# Substitutions in a minibinder against a DUF3310 domain-containing protein

The target is a DUF3310 domain-containing protein from Veillonella caviae.

Target sequence: MSDAVNHPSHYNQGAIEVIDFIEDRGFNFNVGNAVKYICRAPYKGKYVEDLQKAVFYLKRQRELNSKKKHKIGHLDVYDFAKHLPERLRIVIFIIDDISITNKIGRYYDMAIENLQEEIKIVQEDK

Starting binder sequence: SEADAELAGVSEEELREVVSRYYEKIARSGGYMVIENGQAYAYLPKSNATDLSDPSDYVRGPLLKSKREIAILKELYPVEVIDN

The predicted pose of the binder on its target:
């Protein structure tokens, strides 16, 4: 019997699981964690904290991963991200495009800046 | 510019692929891209929007700032250009 991590199925019905997307793209520890926290942020009651963790991991990766490439993979990023809030969906699209070329470090900065903008909006609106 | 300098090592073919992939993801999501005052923005409709007639019905995404990215976007797609 395969070991499956139980997740609430109501927002995963027909959806690509986060771990399956991470493995399909061959994301390393830092990028994989960033994707994980972005995807869980809307659902775990710690929205800002989870986005701050995603920023942390993207910053680490920006400084470390000058030479690593990710796989193109076969899972559809649109299907993976379509249930996320719109700004977070955009961030996932940016992260996915990093897999095409590791030469565009600015795309890490774009992902980080968009997460920080979302955090700022949420914190200042309160 | 700093945005253009960051792309110095990226081939035109690689950059075309990245720009087109990004645009097509936005378009598949029901969004669009606009060039406003020399910078390219992505707009995605909010899931709770009912008629999309108001700017508040959209989330504005990241900028494509480099002249190369903007030139590619204009070449490949019918993107509206707005200057204020």
């Amino acid at each position: 019997m395969s070991d499956a991590v139980n997740h609430p199925s109501h927002y995963n019905q027909g959806a690509i699981e986060v771990i399956d997307f991470i493995e399909d793209r061959g994301f390393n520890f830092n990028v994989g964690n960033a994707v994980k926290y972005i995807c869980r942020a809307p659902y775990k009651g710690k929205y800002v904290e989870d986005l701050q963790k995603a920023v942390f991991y993207l910053k680490r990766q920006r400084e470390l991963n000058s030479k690593k490439k990710h796989k193109i993979g076969h899972l559809d990023v649109y299907d993976f991200a379509k249930h996320l809030p719109e700004r977070l969906r955009i961030v996932i699209f940016i992260i996915d495009d990093i897999s095409i070329t590791n030469k565009i470090g600015r795309y890490y900065d774009m992902a980080i800046e968009n997460l920080q903008e979302e955090i700022k909006i949420v914190q200042e609106d309160k | 510019s700093e945005a253009d300098a960051e792309l110095a090592g990226v081939s035109e073919e690689e950059l075309r692929e990245v720009v087109s992939r990004y645009y097509e993801k936005i378009a598949r999501s029901g969004g669009y891209m606009v060039i406003e005052n020399g910078q390219a923005y992505a707009y995605l409709p909010k899931s709770n929007a009912t008629d999309l007639s108001d700017p508040s019905d959209y989330v504005r995404g990241p900028l494509l700032k480099s002249k190369r990215e903007i030139a590619i976007l204009k070449e490949l797609y019918p993107v509206e250009v707005i200057d204020n």

None of these binders was made or tested; all structures and outcomes are computed predictions.

## G61Y

The first design put G61Y into strand 3 and scored below the starting binder, which remained the template. Glycine had only grazed the target's I90 and N114, whereas tyrosine packed against E86, R87 and I90. However, the binder's V59 left target R87 and its S47 lost a backbone hydrogen bond to E86, suggesting that the ring crowded its neighbours.

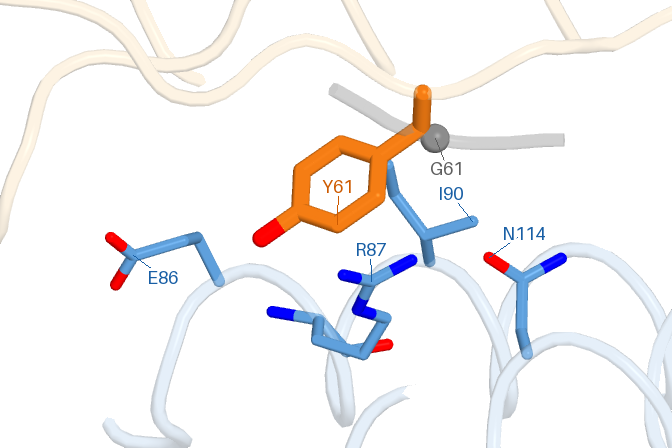
G61Y beside target E86, R87, I90 and N114, with the old residue gray, the new one orange and the target's residues blue. Throughout, dashed lines are the polar contacts of just the one model drawn; the text goes by what most predictions agree on, which may be fewer bonds.

## L7W and E17Q

Pairing L7W in helix 1 with E17Q in helix 2 left the design far behind in the prediction. Tryptophan traded leucine's contact with target I104 for R106 and Y107, while glutamine drew back from I100. The binder's E14 also lost its salt bridge to target K103. Either substitution could have been responsible.

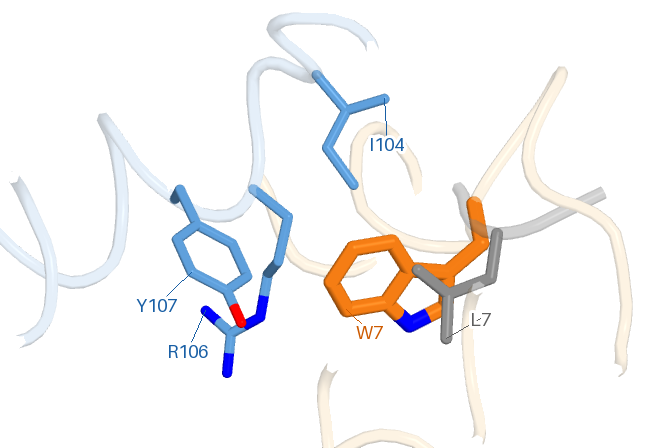
L7W with target I104, R106 and Y107.

## G9S

The loop substitution G9S scored about level with the template and was not kept. Like glycine, serine merely brushed target K103. Contacts appeared elsewhere, including a salt bridge from binder E6 to target R62, but brought no clear advantage.

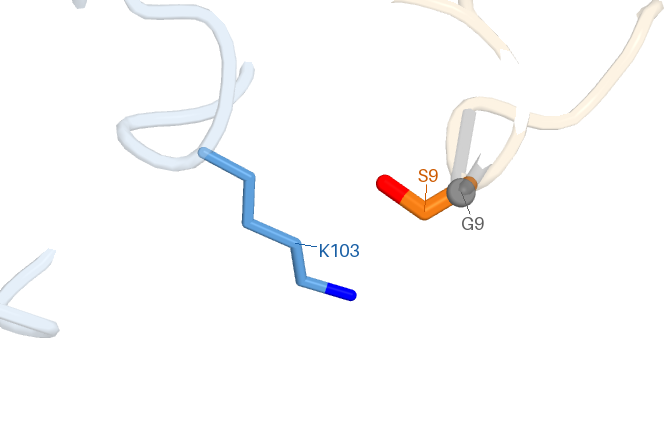
G9S near target K103.

## E17D and K25S

With E17D and K25S, both in helix 2, the design came out behind in the prediction. Aspartate preserved the contact with target I100. Lysine had packed against target V77 and F93 while forming salt bridges with D96 and D97; serine retained only F93. Losing that reach and charge was the likelier cause, although the substitutions were not separated.

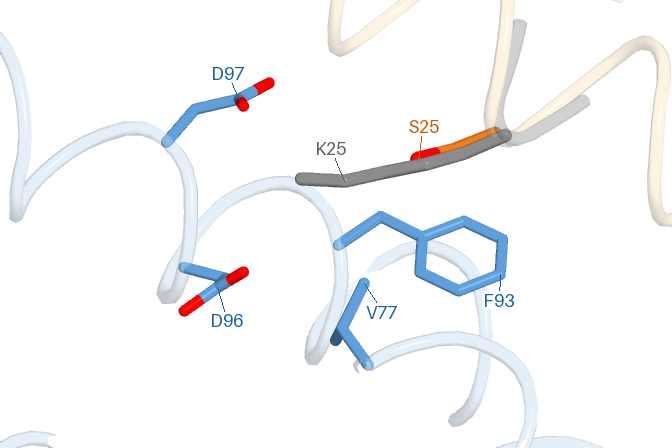
K25S with target V77, F93, D96 and D97.

## S29E and P62V

The design combining S29E in helix 2 with P62V in strand 3 scored above the template and replaced it. Serine had scarcely reached the target, but the longer, acidic glutamate lay against Y78 and F93 and formed a salt bridge with R89.

Proline had packed on target I90, I94, M110 and N114. Valine instead met E113 and made a backbone hydrogen bond to N114, while the adjacent binder L63 took up I94. Both substitutions offered plausible gains, so neither could be credited alone.

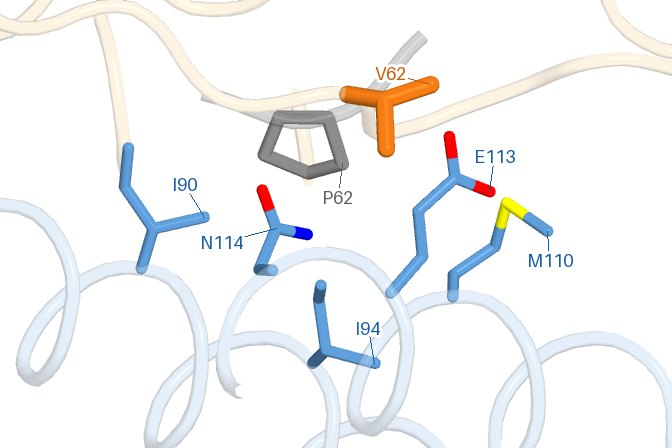
P62V with target I90, I94, M110, E113 and N114.

## V18M and K25S

V18M and K25S in helix 2 together scored far below the new template. Methionine kept valine's contact with target Y107 and added D97, though binder Y22 lost touch with Y107. Serine again held only F93, giving up the target's V77 and Y78 and the salt bridge to D97. The recurrence cast suspicion on K25S without clearing V18M.

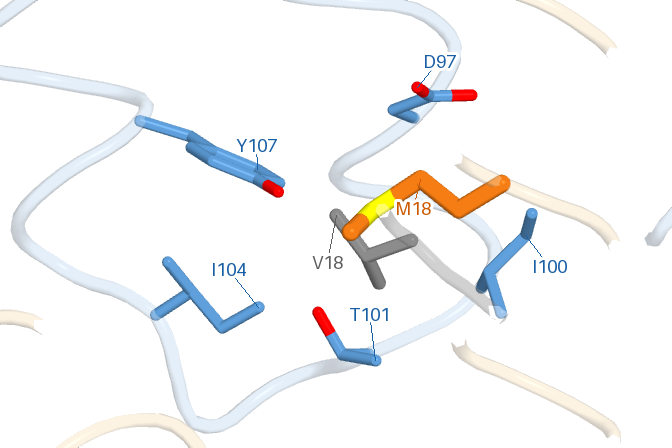
V18M with target D97, I100, T101, I104 and Y107.

## E6K

Reversing a charge in helix 1 with E6K put the design far behind in the prediction. Glutamate had paired with target R62 and packed against R106, whereas lysine only skimmed D109 and E113. The binder shifted, separating its Y22 from target D97 and Y107 and its R28 from D76. A positive charge was probably unwelcome beside those arginines.

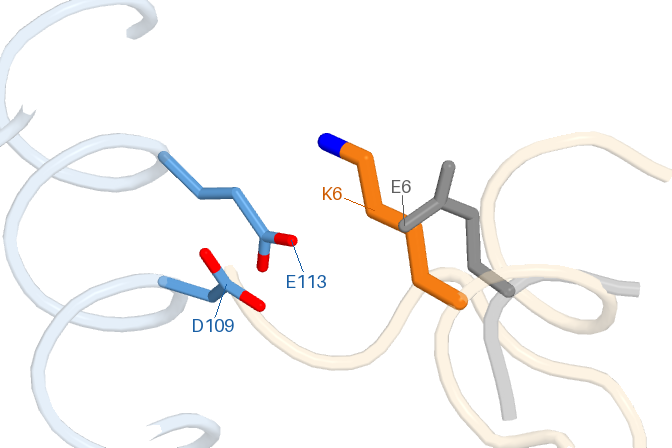
E6K with target D109 and E113, the old binder laid onto the new pose.

## E6R and S47D

The next design carried E6R and the loop substitution S47D, and it scored far below the template. Arginine lost target R62 and R106 and hardly reached D109, and the binder again shifted. Aspartate kept serine's backbone hydrogen bond to target E86 and gained a salt bridge with R89, but placed a negative charge near the acidic E86.

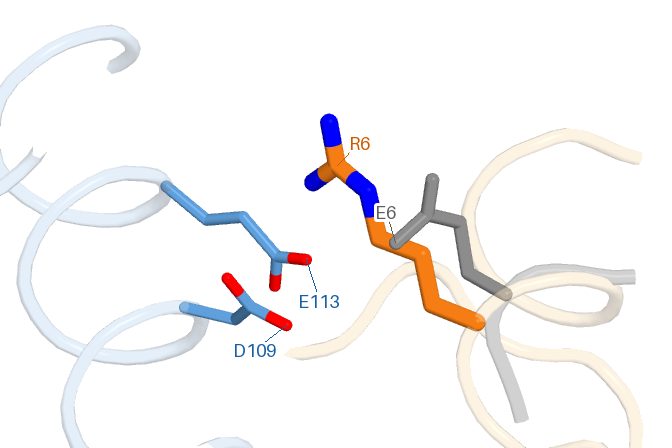
E6R with target D109 and E113, after laying the old binder onto the new pose.

## E6R

On its own, E6R also came out far behind in the prediction, showing that S47D was not needed for a large loss. Arginine still packed on target R106 and even formed a salt bridge with D109. Yet glutamate's attraction to target R62 had become a meeting of like charges, which apparently mattered more.

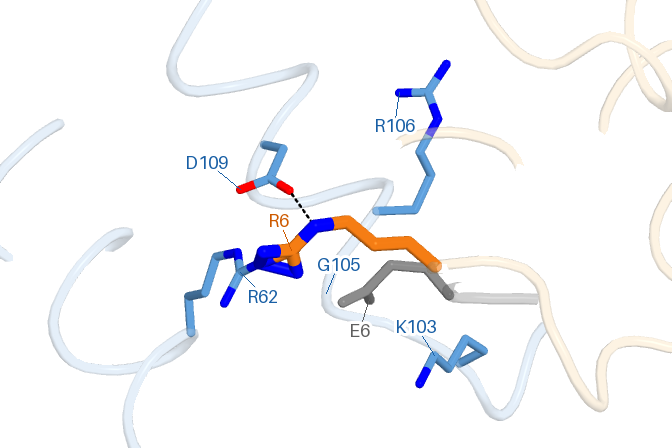
E6R among target R62, K103, G105, R106 and D109.

## E6V and V62K

Combining E6V with V62K in strand 3 gave a design that scored far below the template. The complex could not be modelled reliably, so no new contacts could be assigned. Valine removed the charge that had paired with target R62, and lysine replaced a compact residue beside target E113 and N114. Their separate effects remained unknown.

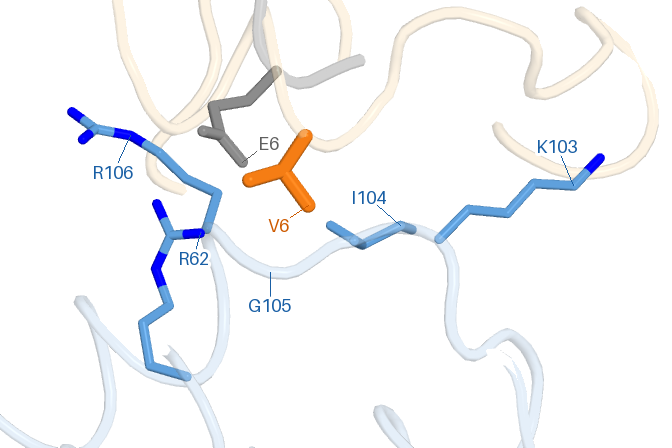
E6V laid onto the earlier design's pose, with target R62, K103, I104, G105 and R106.

## G61F

G61F in strand 3 fell far behind the template in the prediction. Phenylalanine packed against target R87 and I90, where glycine had made little contact, but binder V59 again lost R87. Since both aromatic replacements did this, ring bulk seemed a likelier problem than tyrosine's hydroxyl.

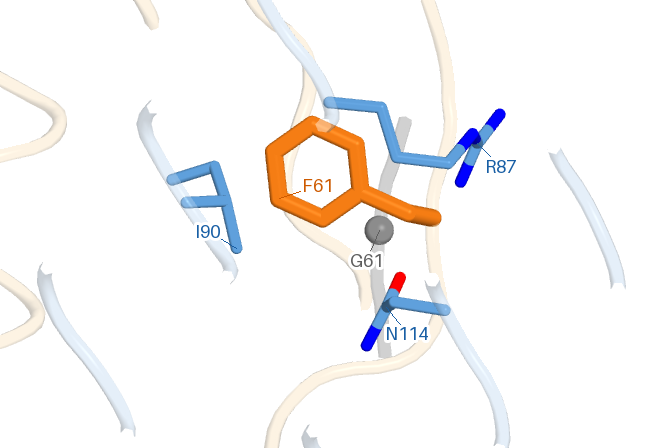
G61F with target R87, I90 and N114.

## A42W and L63F

The design with A42W in strand 2 and L63F in strand 3 scored below the template. Alanine had only grazed target I90; tryptophan covered R87, I90 and N114 and hydrogen-bonded to the last. Phenylalanine added I90 to leucine's contact with I94. Binder V59 once more left target R87, so the added bulk may have disturbed an existing fit.

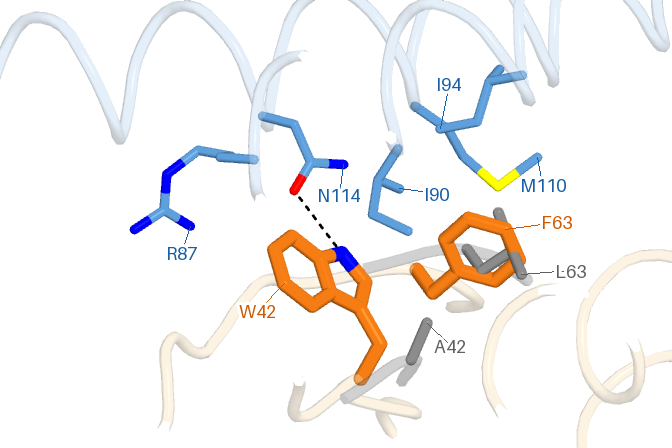
A42W and L63F with target R87, I90, I94, M110 and N114.

## E69R

In helix 3, E69R came out far behind in the prediction. Arginine kept glutamate's hydrogen bond to target Y107, packed against it and added a salt bridge with D97, while binder V18 lost Y107. These contacts did not readily explain so large a drop. Glutamate had paired with target R106 in the starting binder, so charge may have contributed.

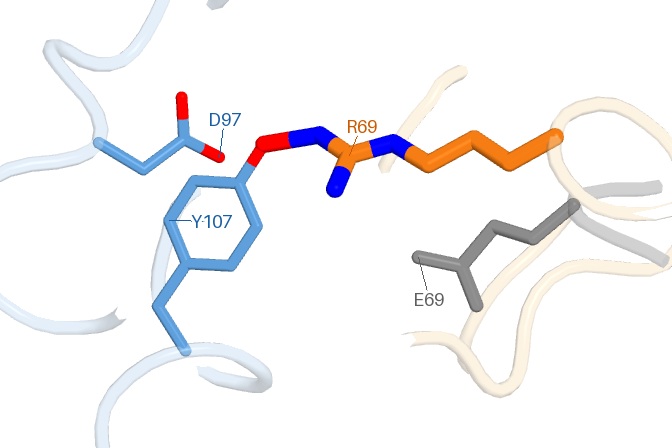
E69R with target D97 and Y107.

## L64Y

L64Y in strand 3 came out ahead in the prediction and became the template. Leucine had barely reached target Y107, whereas tyrosine packed against both Y107 and M110. Binder Y22 exchanged target Y107 for F93 and a hydrogen bond to the backbone of I90, and binder L63 left I94. The ring probably filled available space on a hydrophobic part of the target's helix.

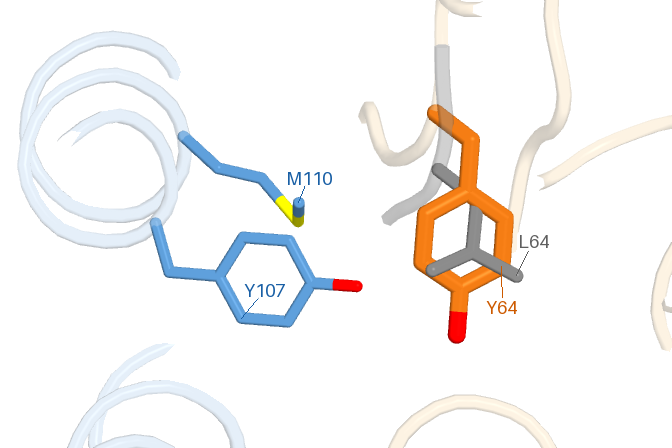
L64Y with target Y107 and M110.

## Y22H and K65R

Y22H in helix 2, together with the loop substitution K65R, scored about even with the template and was not retained. Histidine bonded to and packed on target D97 but gave up tyrosine's contacts with I90, F93 and I94. Arginine preserved lysine's salt bridge to target E113 while approaching the like-charged R106. Binder L63 regained target I94, perhaps offsetting some lost packing.

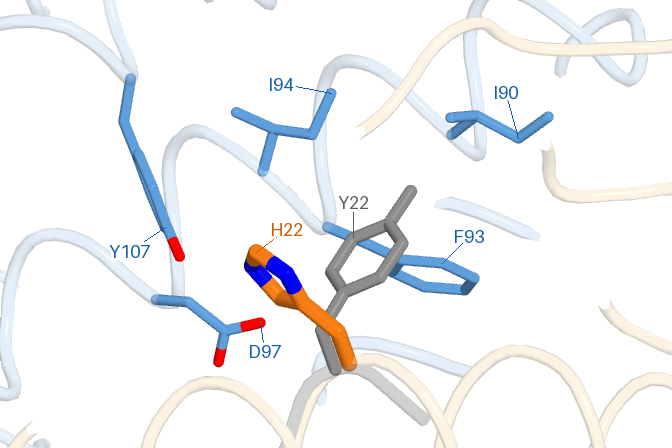
Y22H with target I90, F93, I94, D97 and Y107.

## E14S and K25I

Two substitutions in helix 2, E14S and K25I, sent the design far below the template's score. Serine lost glutamate's salt bridge to target K103 and found no lasting partner. Isoleucine kept F93 but lost Y78 and the salt bridge to D97. Binder V10 and R21 also left target I104 and I100, respectively, suggesting a looser fit along this edge.

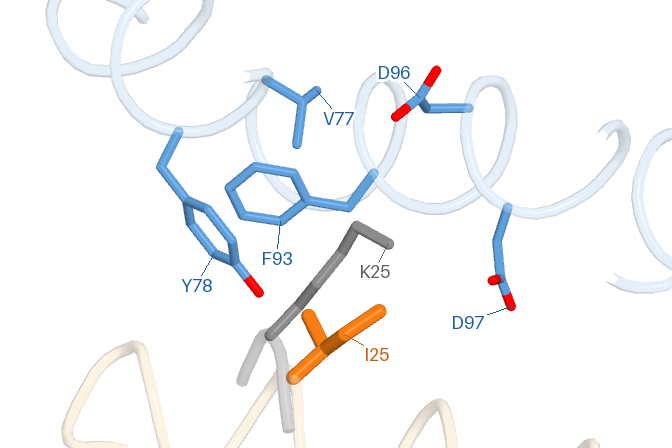
K25I with target V77, Y78, F93, D96 and D97.

## S47H and L63I

With S47H in a loop and L63I in strand 3, the prediction was essentially unchanged, and the template stayed. Histidine kept the backbone hydrogen bond to target E86 but lost serine's additional bond to it. Isoleucine packed on target I94 instead of M110, which binder Y64 also left and K65 picked up. Contacts seemed to have been redistributed at little net cost.

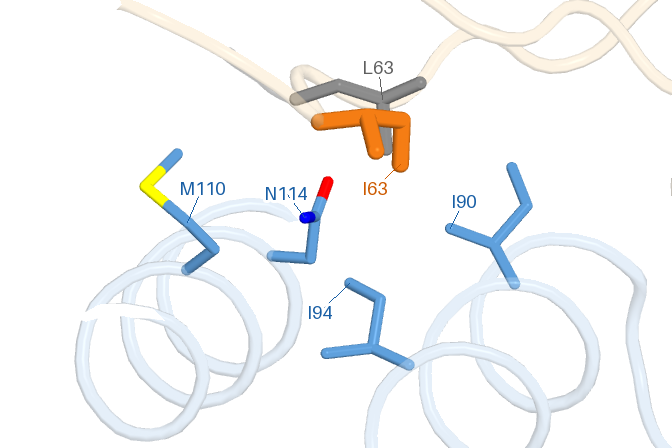
L63I with target I90, I94, M110 and N114.

## R60Y

R60Y in strand 3 scored far below the template. Tyrosine retained the backbone hydrogen bond to target R87 and added packing and a hydrogen bond with E117, while binder E69 stopped packing on target Y107. The contacts left the size of the loss unexplained, though removing a positive charge near the acidic E117 may have mattered.

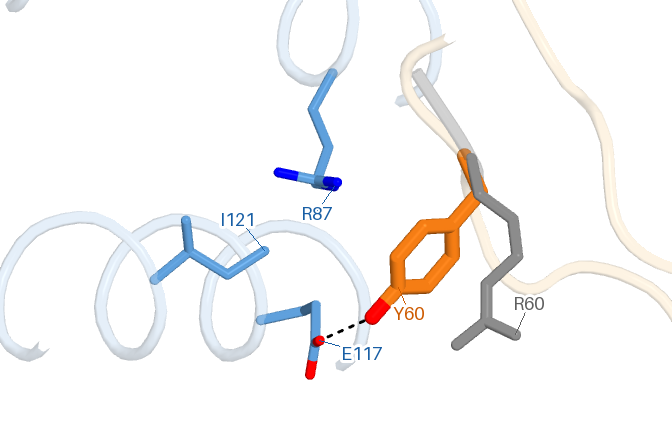
R60Y with target R87, E117 and I121.

## The final design

The best design carried S29E, P62V and L64Y. It scored far above the starting binder, and its interface was modelled with confidence.

Final binder sequence: SEADAELAGVSEEELREVVSRYYEKIAREGGYMVIENGQAYAYLPKSNATDLSDPSDYVRGVLYKSKREIAILKELYPVEVIDN

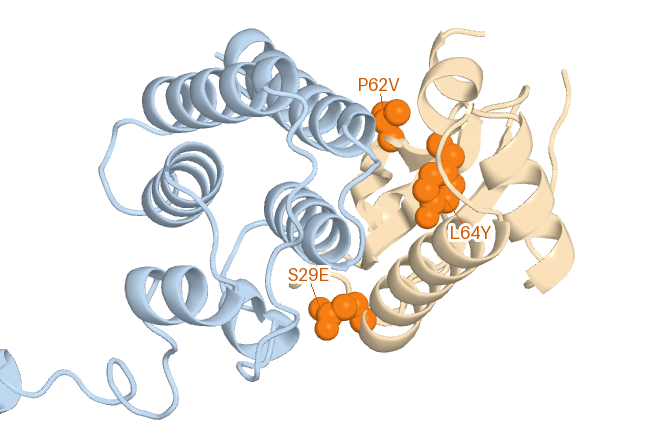
The whole final complex, with the target pale blue, the binder pale orange and the side chains that differ from the start as orange spheres.

## What this target wants from a binder

The predictions favored hydrophobic packing across the target's helices, bordered by complementary charges. Binder Y22 covered target F93 and I94, while L44 and V59 lay against the helix bearing E86, R87 and I90. The clearest single gain came from an aromatic side chain at binder position 64, against target Y107 and M110. Valine at binder position 62 was favored in combination with E29.

Among the charges, the predictions most clearly favored glutamate at binder position 6, facing target R62 and R106, along with keeping the binder's E69 and R60. Long charged side chains also appeared to suit helix 2, with E14 pairing with target K103, K25 with D97 and E29 with R89, although these were only changed alongside other substitutions. Binder positions 9, 22, 47, 63 and 65 tolerated some variation in the combinations tried.

The predictions disfavored positive charge at binder positions 6 and 69, aromatic rings at 60 and 61, and every design that replaced K25. Extra contacts were not enough in themselves: bulky residues near target R87 and I90 repeatedly touched more of the target, yet cost V59 its contact with R87 and scored below the template.